The binder covers a mostly loop-built surface of tRNA pseudouridine synthase A from Dinoroseobacter shibae, where arginine and lysine side chains lie among aromatic and small residues. The binder is a helical miniprotein of 94 residues that meets this surface chiefly with its first and third helices. Every structure here is computed, and every change in binding is a prediction rather than a measurement.

Target sequence: MPRFALKIEYDGAPFAGWQRQREQPSVQGAVEAALRGLQPDHAGIAAAGRTDAGVHALGQVAHVDLARDWDPFRLSEALNAHLRPAPVAVLAAARVGEDFHARFSALERSYLFRLLVRRAPATHDAGLVWRVMNPLDVEAMREGAKYLIGKHDFTTFRSTMCQAASPVKTLDEITIEESPRDAGTEFRFHLRARSFLHNQVRSIVGTLERVGAGAWDPADVKTALEARDRAACGPVCAPQGLYLRAVRYPEDPFKPA

Starting binder sequence: QEYLNFKELIRMLQQLEKELKELFQEFKGSPNFAKKLKDFLKDFKEKYYPKLDEDAKEDLFDWIAEFLFDIIKYHKDNFGDFGFDFDFFLEIFQ

Each candidate makes one or more swaps in the template, the best design so far, and is compared with it.

## Candidate 1: position 55

Q: Binder Asp55, in helix 3, lies against the target's Arg194, forming a salt bridge and a backbone hydrogen bond with it. What does D55N do?

A: Predicted binding is stronger, and this candidate becomes the template. Asn55 still rests on Arg194 but makes neither bond. Elsewhere, binder Lys7 gains a salt bridge to target Asp99, and binder Phe86 leaves target Gln163. A charge seems unnecessary at 55, perhaps because binder Asp59 already pairs with Arg194, though the contacts do not clearly explain the gain.

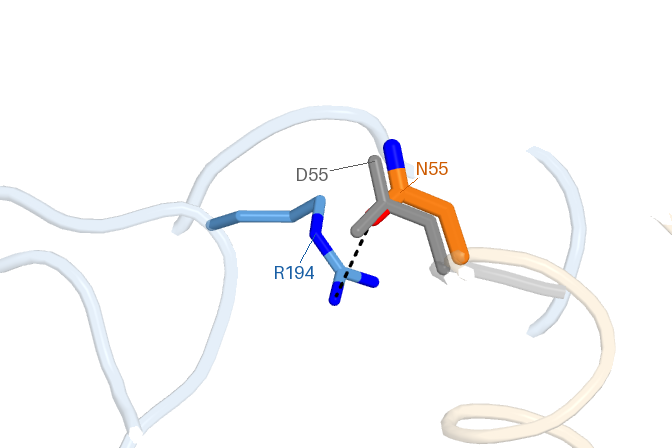
D55N beside target Arg194, with the old side chain in gray, the new one in orange and target residues in blue. Here and below, any dashes link polar atoms that lie close in one sampled model; the description keeps to bonds found in a majority of the models.

## Candidate 2: position 66

Q: In helix 3, binder Glu66 packs against target Arg50 and forms salt bridges with both Arg50 and Arg103. How does E66K fare?

A: It comes out far behind in the prediction, and the template stays. The binder can no longer be placed with confidence, so its new contacts are unknown. The likely cause is charge reversal, since lysine would repel the arginines that glutamate attracts.

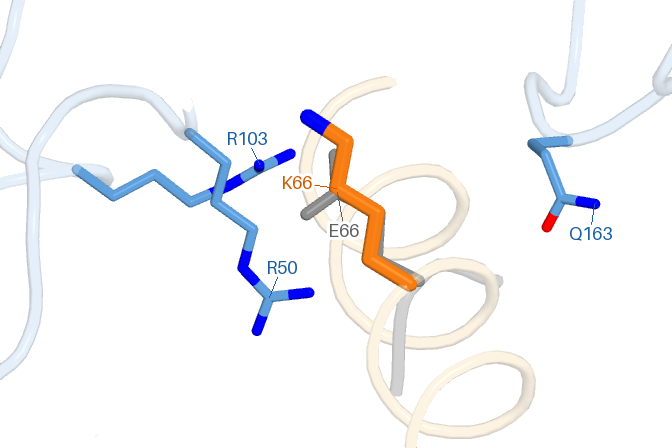
E66K with target Arg50, Arg103 and Gln163.

## Candidate 3: position 62

Q: Binder Asp62, also in helix 3, touches target Ala164 and forms a salt bridge with Lys169. What follows from D62E, which keeps the charge and adds a methylene group?

A: The swap is predicted to diminish binding and is dropped. Glu62 pairs with both Lys169 and Arg103 but leaves Ala164, while binder Asp70 gains a hydrogen bond to target Gln19. In helix 1, Lys7 loses target Asp99, and Gln14 loses target Arg3 and its packing on His101. The longer side chain may shift how the binder sits, costing more than the added salt bridge returns.

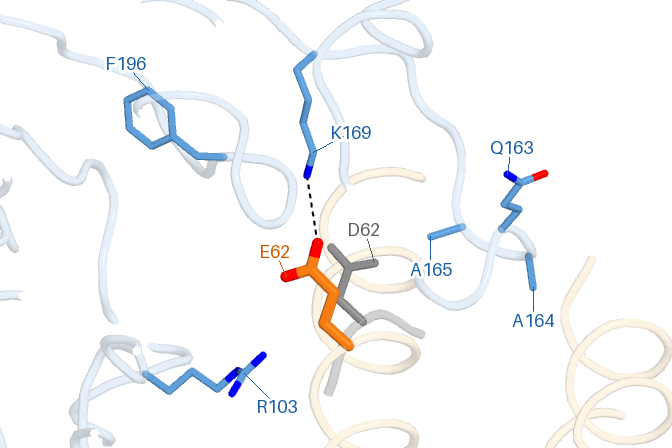
D62E among target Arg103, Ala164, Ala165 and Lys169.

## Candidate 4: position 66

Q: E66Q replaces binder Glu66, the partner of target Arg50 and Arg103, with a neutral residue of similar shape. What is the effect?

A: Predicted binding is weaker, so Glu66 stays. Gln66 still lies against Arg50, but its salt bridges are gone, as is the one from binder Lys7 to target Asp99. With neutral glutamine behind and positive lysine far behind, the negative charge appears to be what matters here.

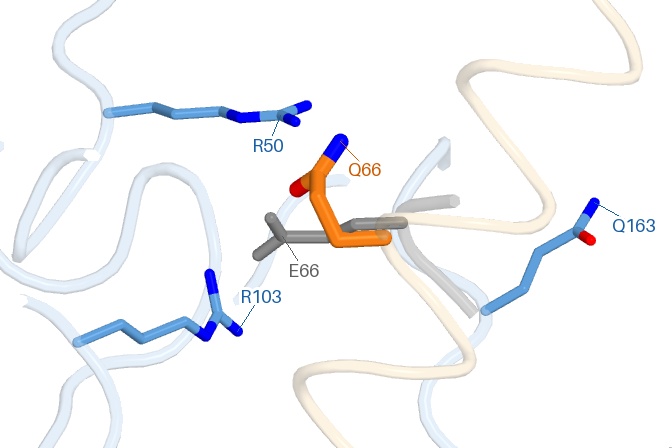
E66Q near target Arg50, Arg103 and Gln163.

## Candidate 5: positions 14 and 77

Q: Binder Gln14, in helix 1, packs against target His101 and hydrogen-bonds to Arg3 and the backbone of Glu98. Binder Asp77, in helix 3, makes a backbone hydrogen bond with target Arg22. What happens with Q14M and D77E together?

A: The pair is predicted to stabilize the complex, and both swaps enter the template. Met14 gives up the hydrogen bonds but stays on His101, while Glu77 only grazes Arg22. Binder Lys73 gains a hydrogen bond to target Gln21, and binder Ile10 loses touch with target Asp99. Methionine may suit the face of the histidine ring, but neither swap is tested alone, so neither can take the credit.

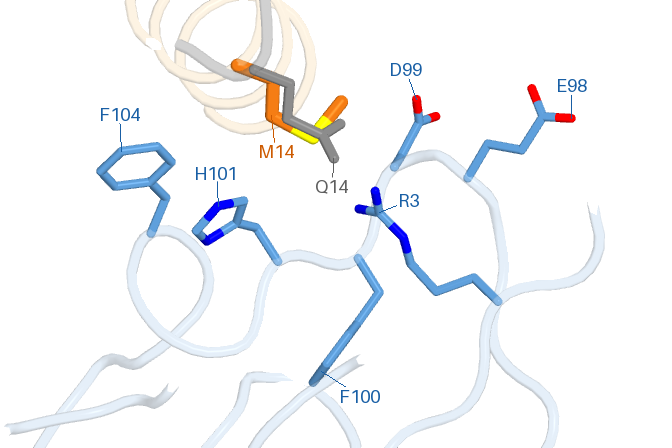
Q14M with target Arg3, Glu98, Asp99 and His101.

## Candidate 6: position 62

Q: In the current template, binder Asp62 holds its salt bridge to target Lys169. How does D62M compare?

A: Methionine comes out behind in the prediction and is not kept. It only brushes target Arg103, Ala165, Lys169, Ser195, Phe196 and Leu197. New packing of binder Glu58 on target Lys169 and binder Phe69 on target Met161 does not make up the difference. Losing the charge probably hurts, and since glutamate also falls behind, length may count too.

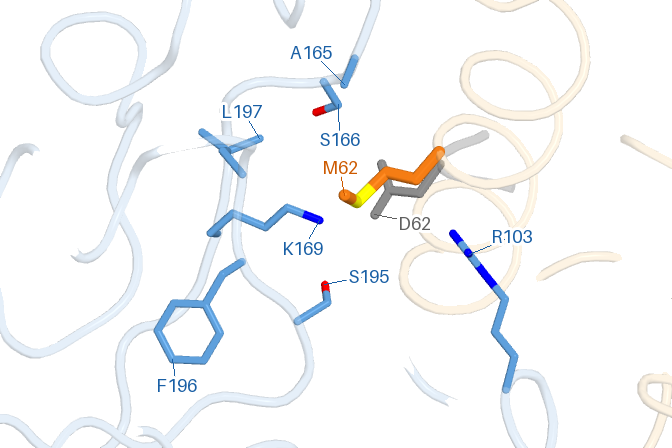
D62M among target Arg103, Ala165, Lys169, Ser195, Phe196 and Leu197.

## Candidate 7: position 62

Q: D62W puts an indole ring where binder Asp62 pairs with target Lys169. What does the prediction show?

A: Predicted binding is much weaker, with no reliable placement of the binder, and the template is unchanged. Tryptophan cannot form the salt bridge and is probably too bulky. Taken together, the swaps at 62 suggest a preference for a short, acidic side chain.

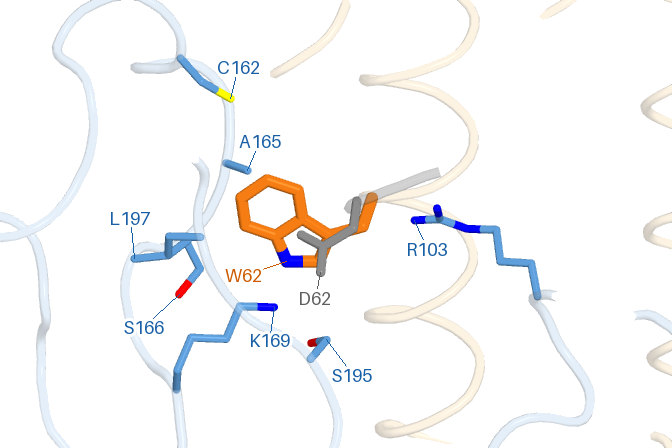
D62W with target Arg103, Ala165, Lys169 and Ser195.

## Candidate 8: position 63

Q: Binder Trp63, in helix 3, rests against target Arg103 and Phe104. What comes of W63Y?

A: Tyrosine is predicted to boost binding and joins the template. It keeps both partners, and binder Ile10 now also touches target Ser105. An aromatic ring suits both arginine and phenylalanine as neighbors, and the smaller ring may let helix 1 settle closer.

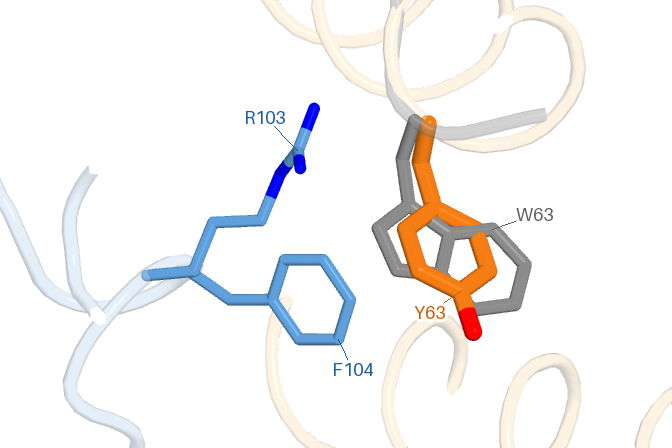
W63Y beside target Arg103 and Phe104.

## Candidate 9: position 89

Q: Binder Phe89, in helix 4, packs against target Ala164. F89Y adds a hydroxyl group to its ring. With what result?

A: The candidate comes out ahead in the prediction and becomes the template. Tyr89 has no consistent target contact in this model, but helix 3 changes its grip. Binder Glu58 and Asp62 gain hydrogen bonds to target Ser195, and binder Ala65 meets target Ala165, while binder Phe61 leaves Ala164 and Ala165. The benefit may therefore be indirect.

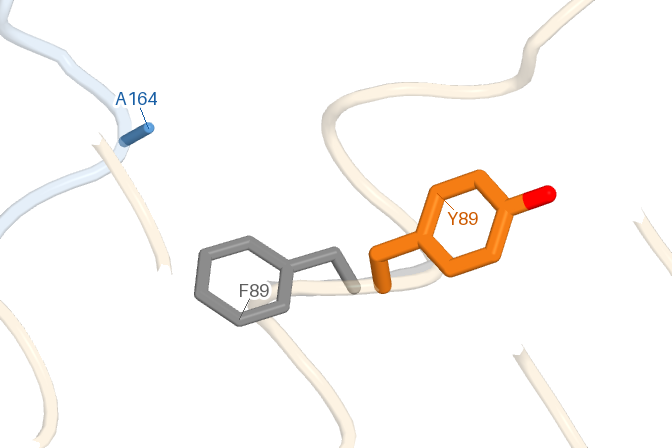
F89Y near target Ala164.

## Candidate 10: position 86

Q: Binder Phe86, in helix 4, now lies against target Ala164. What does F86D do?

A: Predicted binding is about the same, and the template keeps Phe86. Asp86 makes no lasting contact with the target, and binder Phe93 replaces Ala65 against target Ala165. The ring's contact seems dispensable, or is offset by that exchange.

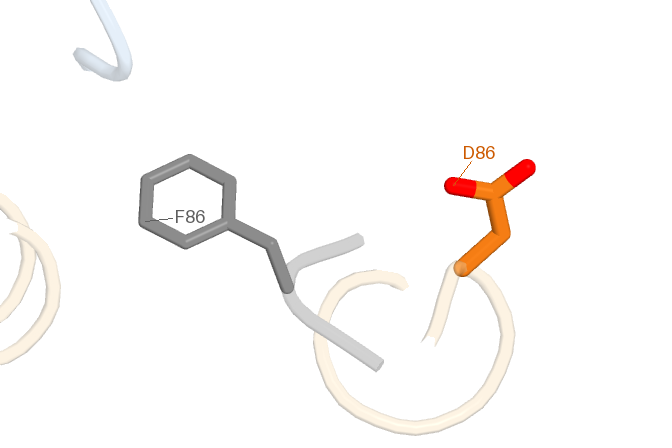
F86D, with the old binder laid onto the new pose and no target residue close enough to draw.

## Candidate 11: position 10

Q: In helix 1, binder Ile10 packs against target Phe104. How does I10F fare?

A: It is predicted to destabilize the complex greatly and is set aside. No trustworthy binding pose emerges, so the reason is uncertain, but the larger ring probably lacks room beside Phe104.

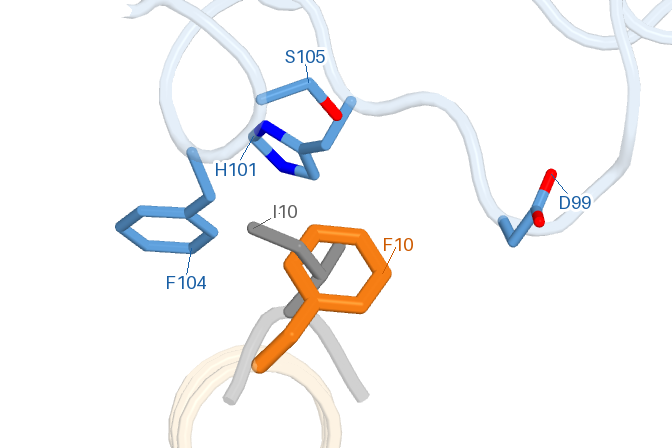
I10F with target Asp99, His101, Phe104 and Ser105.

## Candidate 12: position 23

Q: Binder Leu23, in helix 1, has no regular contact with the target. What is the effect of L23I?

A: The prediction is essentially unchanged, and Leu23 stays. Ile23 also remains off the interface, where trading one hydrophobic isomer for another would be expected to matter little.

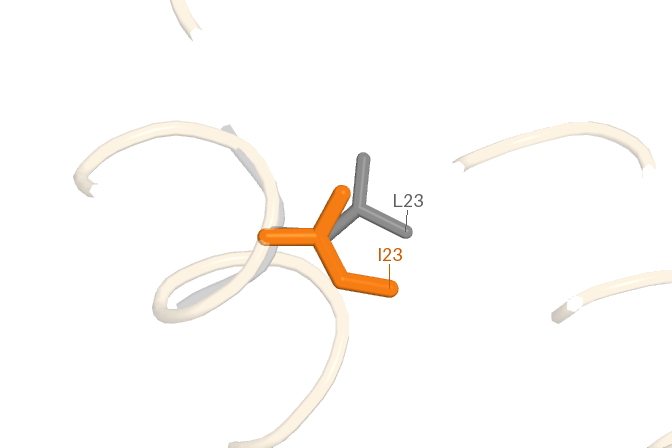
L23I, with no target residue near enough to show.

## Candidate 13: position 10

Q: I10V removes a carbon from binder Ile10, which sits against target Phe104. What follows?

A: Predicted binding is stronger, and Val10 goes into the template. It still packs against Phe104, and no other contact changes. With phenylalanine far behind and valine ahead, a tight space that favors a small hydrophobic residue is the likely explanation.

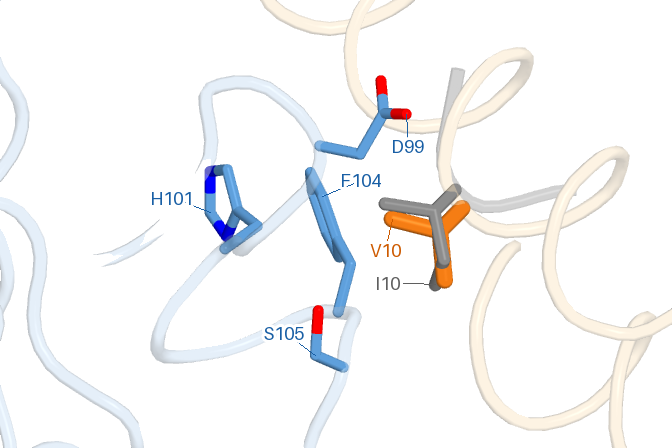
I10V with target Asp99, His101, Phe104 and Ser105.

## Candidate 14: position 88

Q: Binder Phe88, in helix 4, makes no persistent target contact. How does F88N compare?

A: The two come out level in the prediction, so the template stands. Asn88 likewise stays clear of the target. Binder Phe61 regains target Ala165, while binder Tyr89 loses a contact with target Ala164 that it has in the current template. These shifts appear to matter little overall.

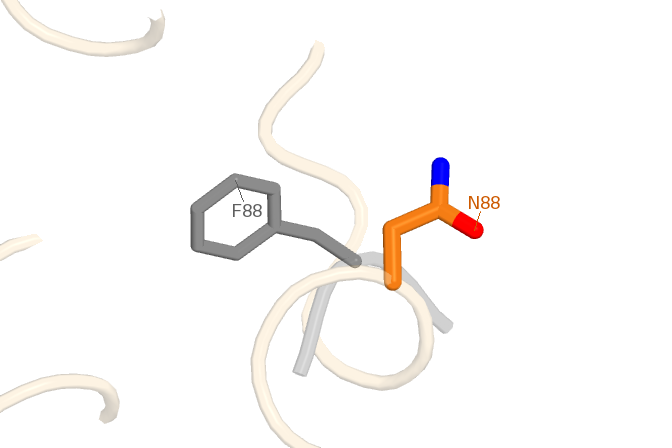
F88N, with no target residue close enough to draw.

## What this target wants

The best design is candidate 13, which carries I10V, Q14M, D55N, W63Y, D77E and F89Y. Its predicted binding is much stronger than that of the starting design, and its interface is modelled with confidence.

Final binder sequence: QEYLNFKELVRMLMQLEKELKELFQEFKGSPNFAKKLKDFLKDFKEKYYPKLDENAKEDLFDYIAEFLFDIIKYHKENFGDFGFDFDFYLEIFQ

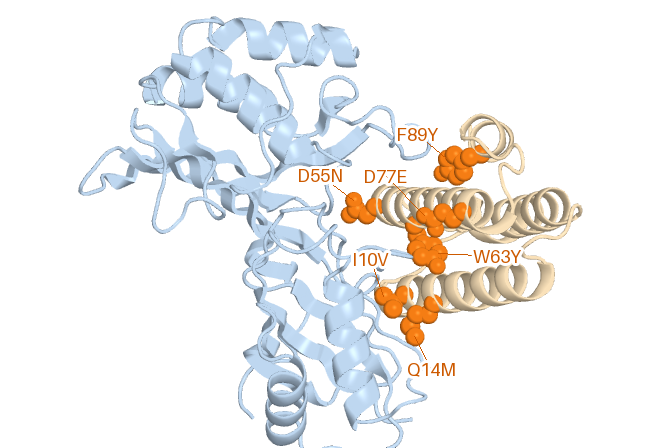
The final complex, with the target in pale blue, the binder in pale orange and side chains that differ from the start as orange spheres.

The predictions favor an acidic face on helix 3. Binder position 66 needs a negative charge for target Arg50 and Arg103, and position 62 does best with aspartate, which meets target Lys169 and Ser195. Binder Glu58, Asp59 and Asp70 add salt bridges to target Lys169, Arg194 and Arg50, respectively, though none is tested by a swap. At position 55, neutral asparagine is preferred to aspartate.

Around target Phe104, the predictions favor modest size: valine at binder position 10 and tyrosine at 63, alongside the untested Leu13. Binder Met14, against target His101, is supported only together with Glu77. Tyrosine is favored at 89, while positions 23, 86 and 88 tolerate the swaps tried.

The changes to avoid, on these predictions, are removing or reversing the charge at 66, placing a longer or bulkier side chain at 62, and putting an aromatic ring at 10.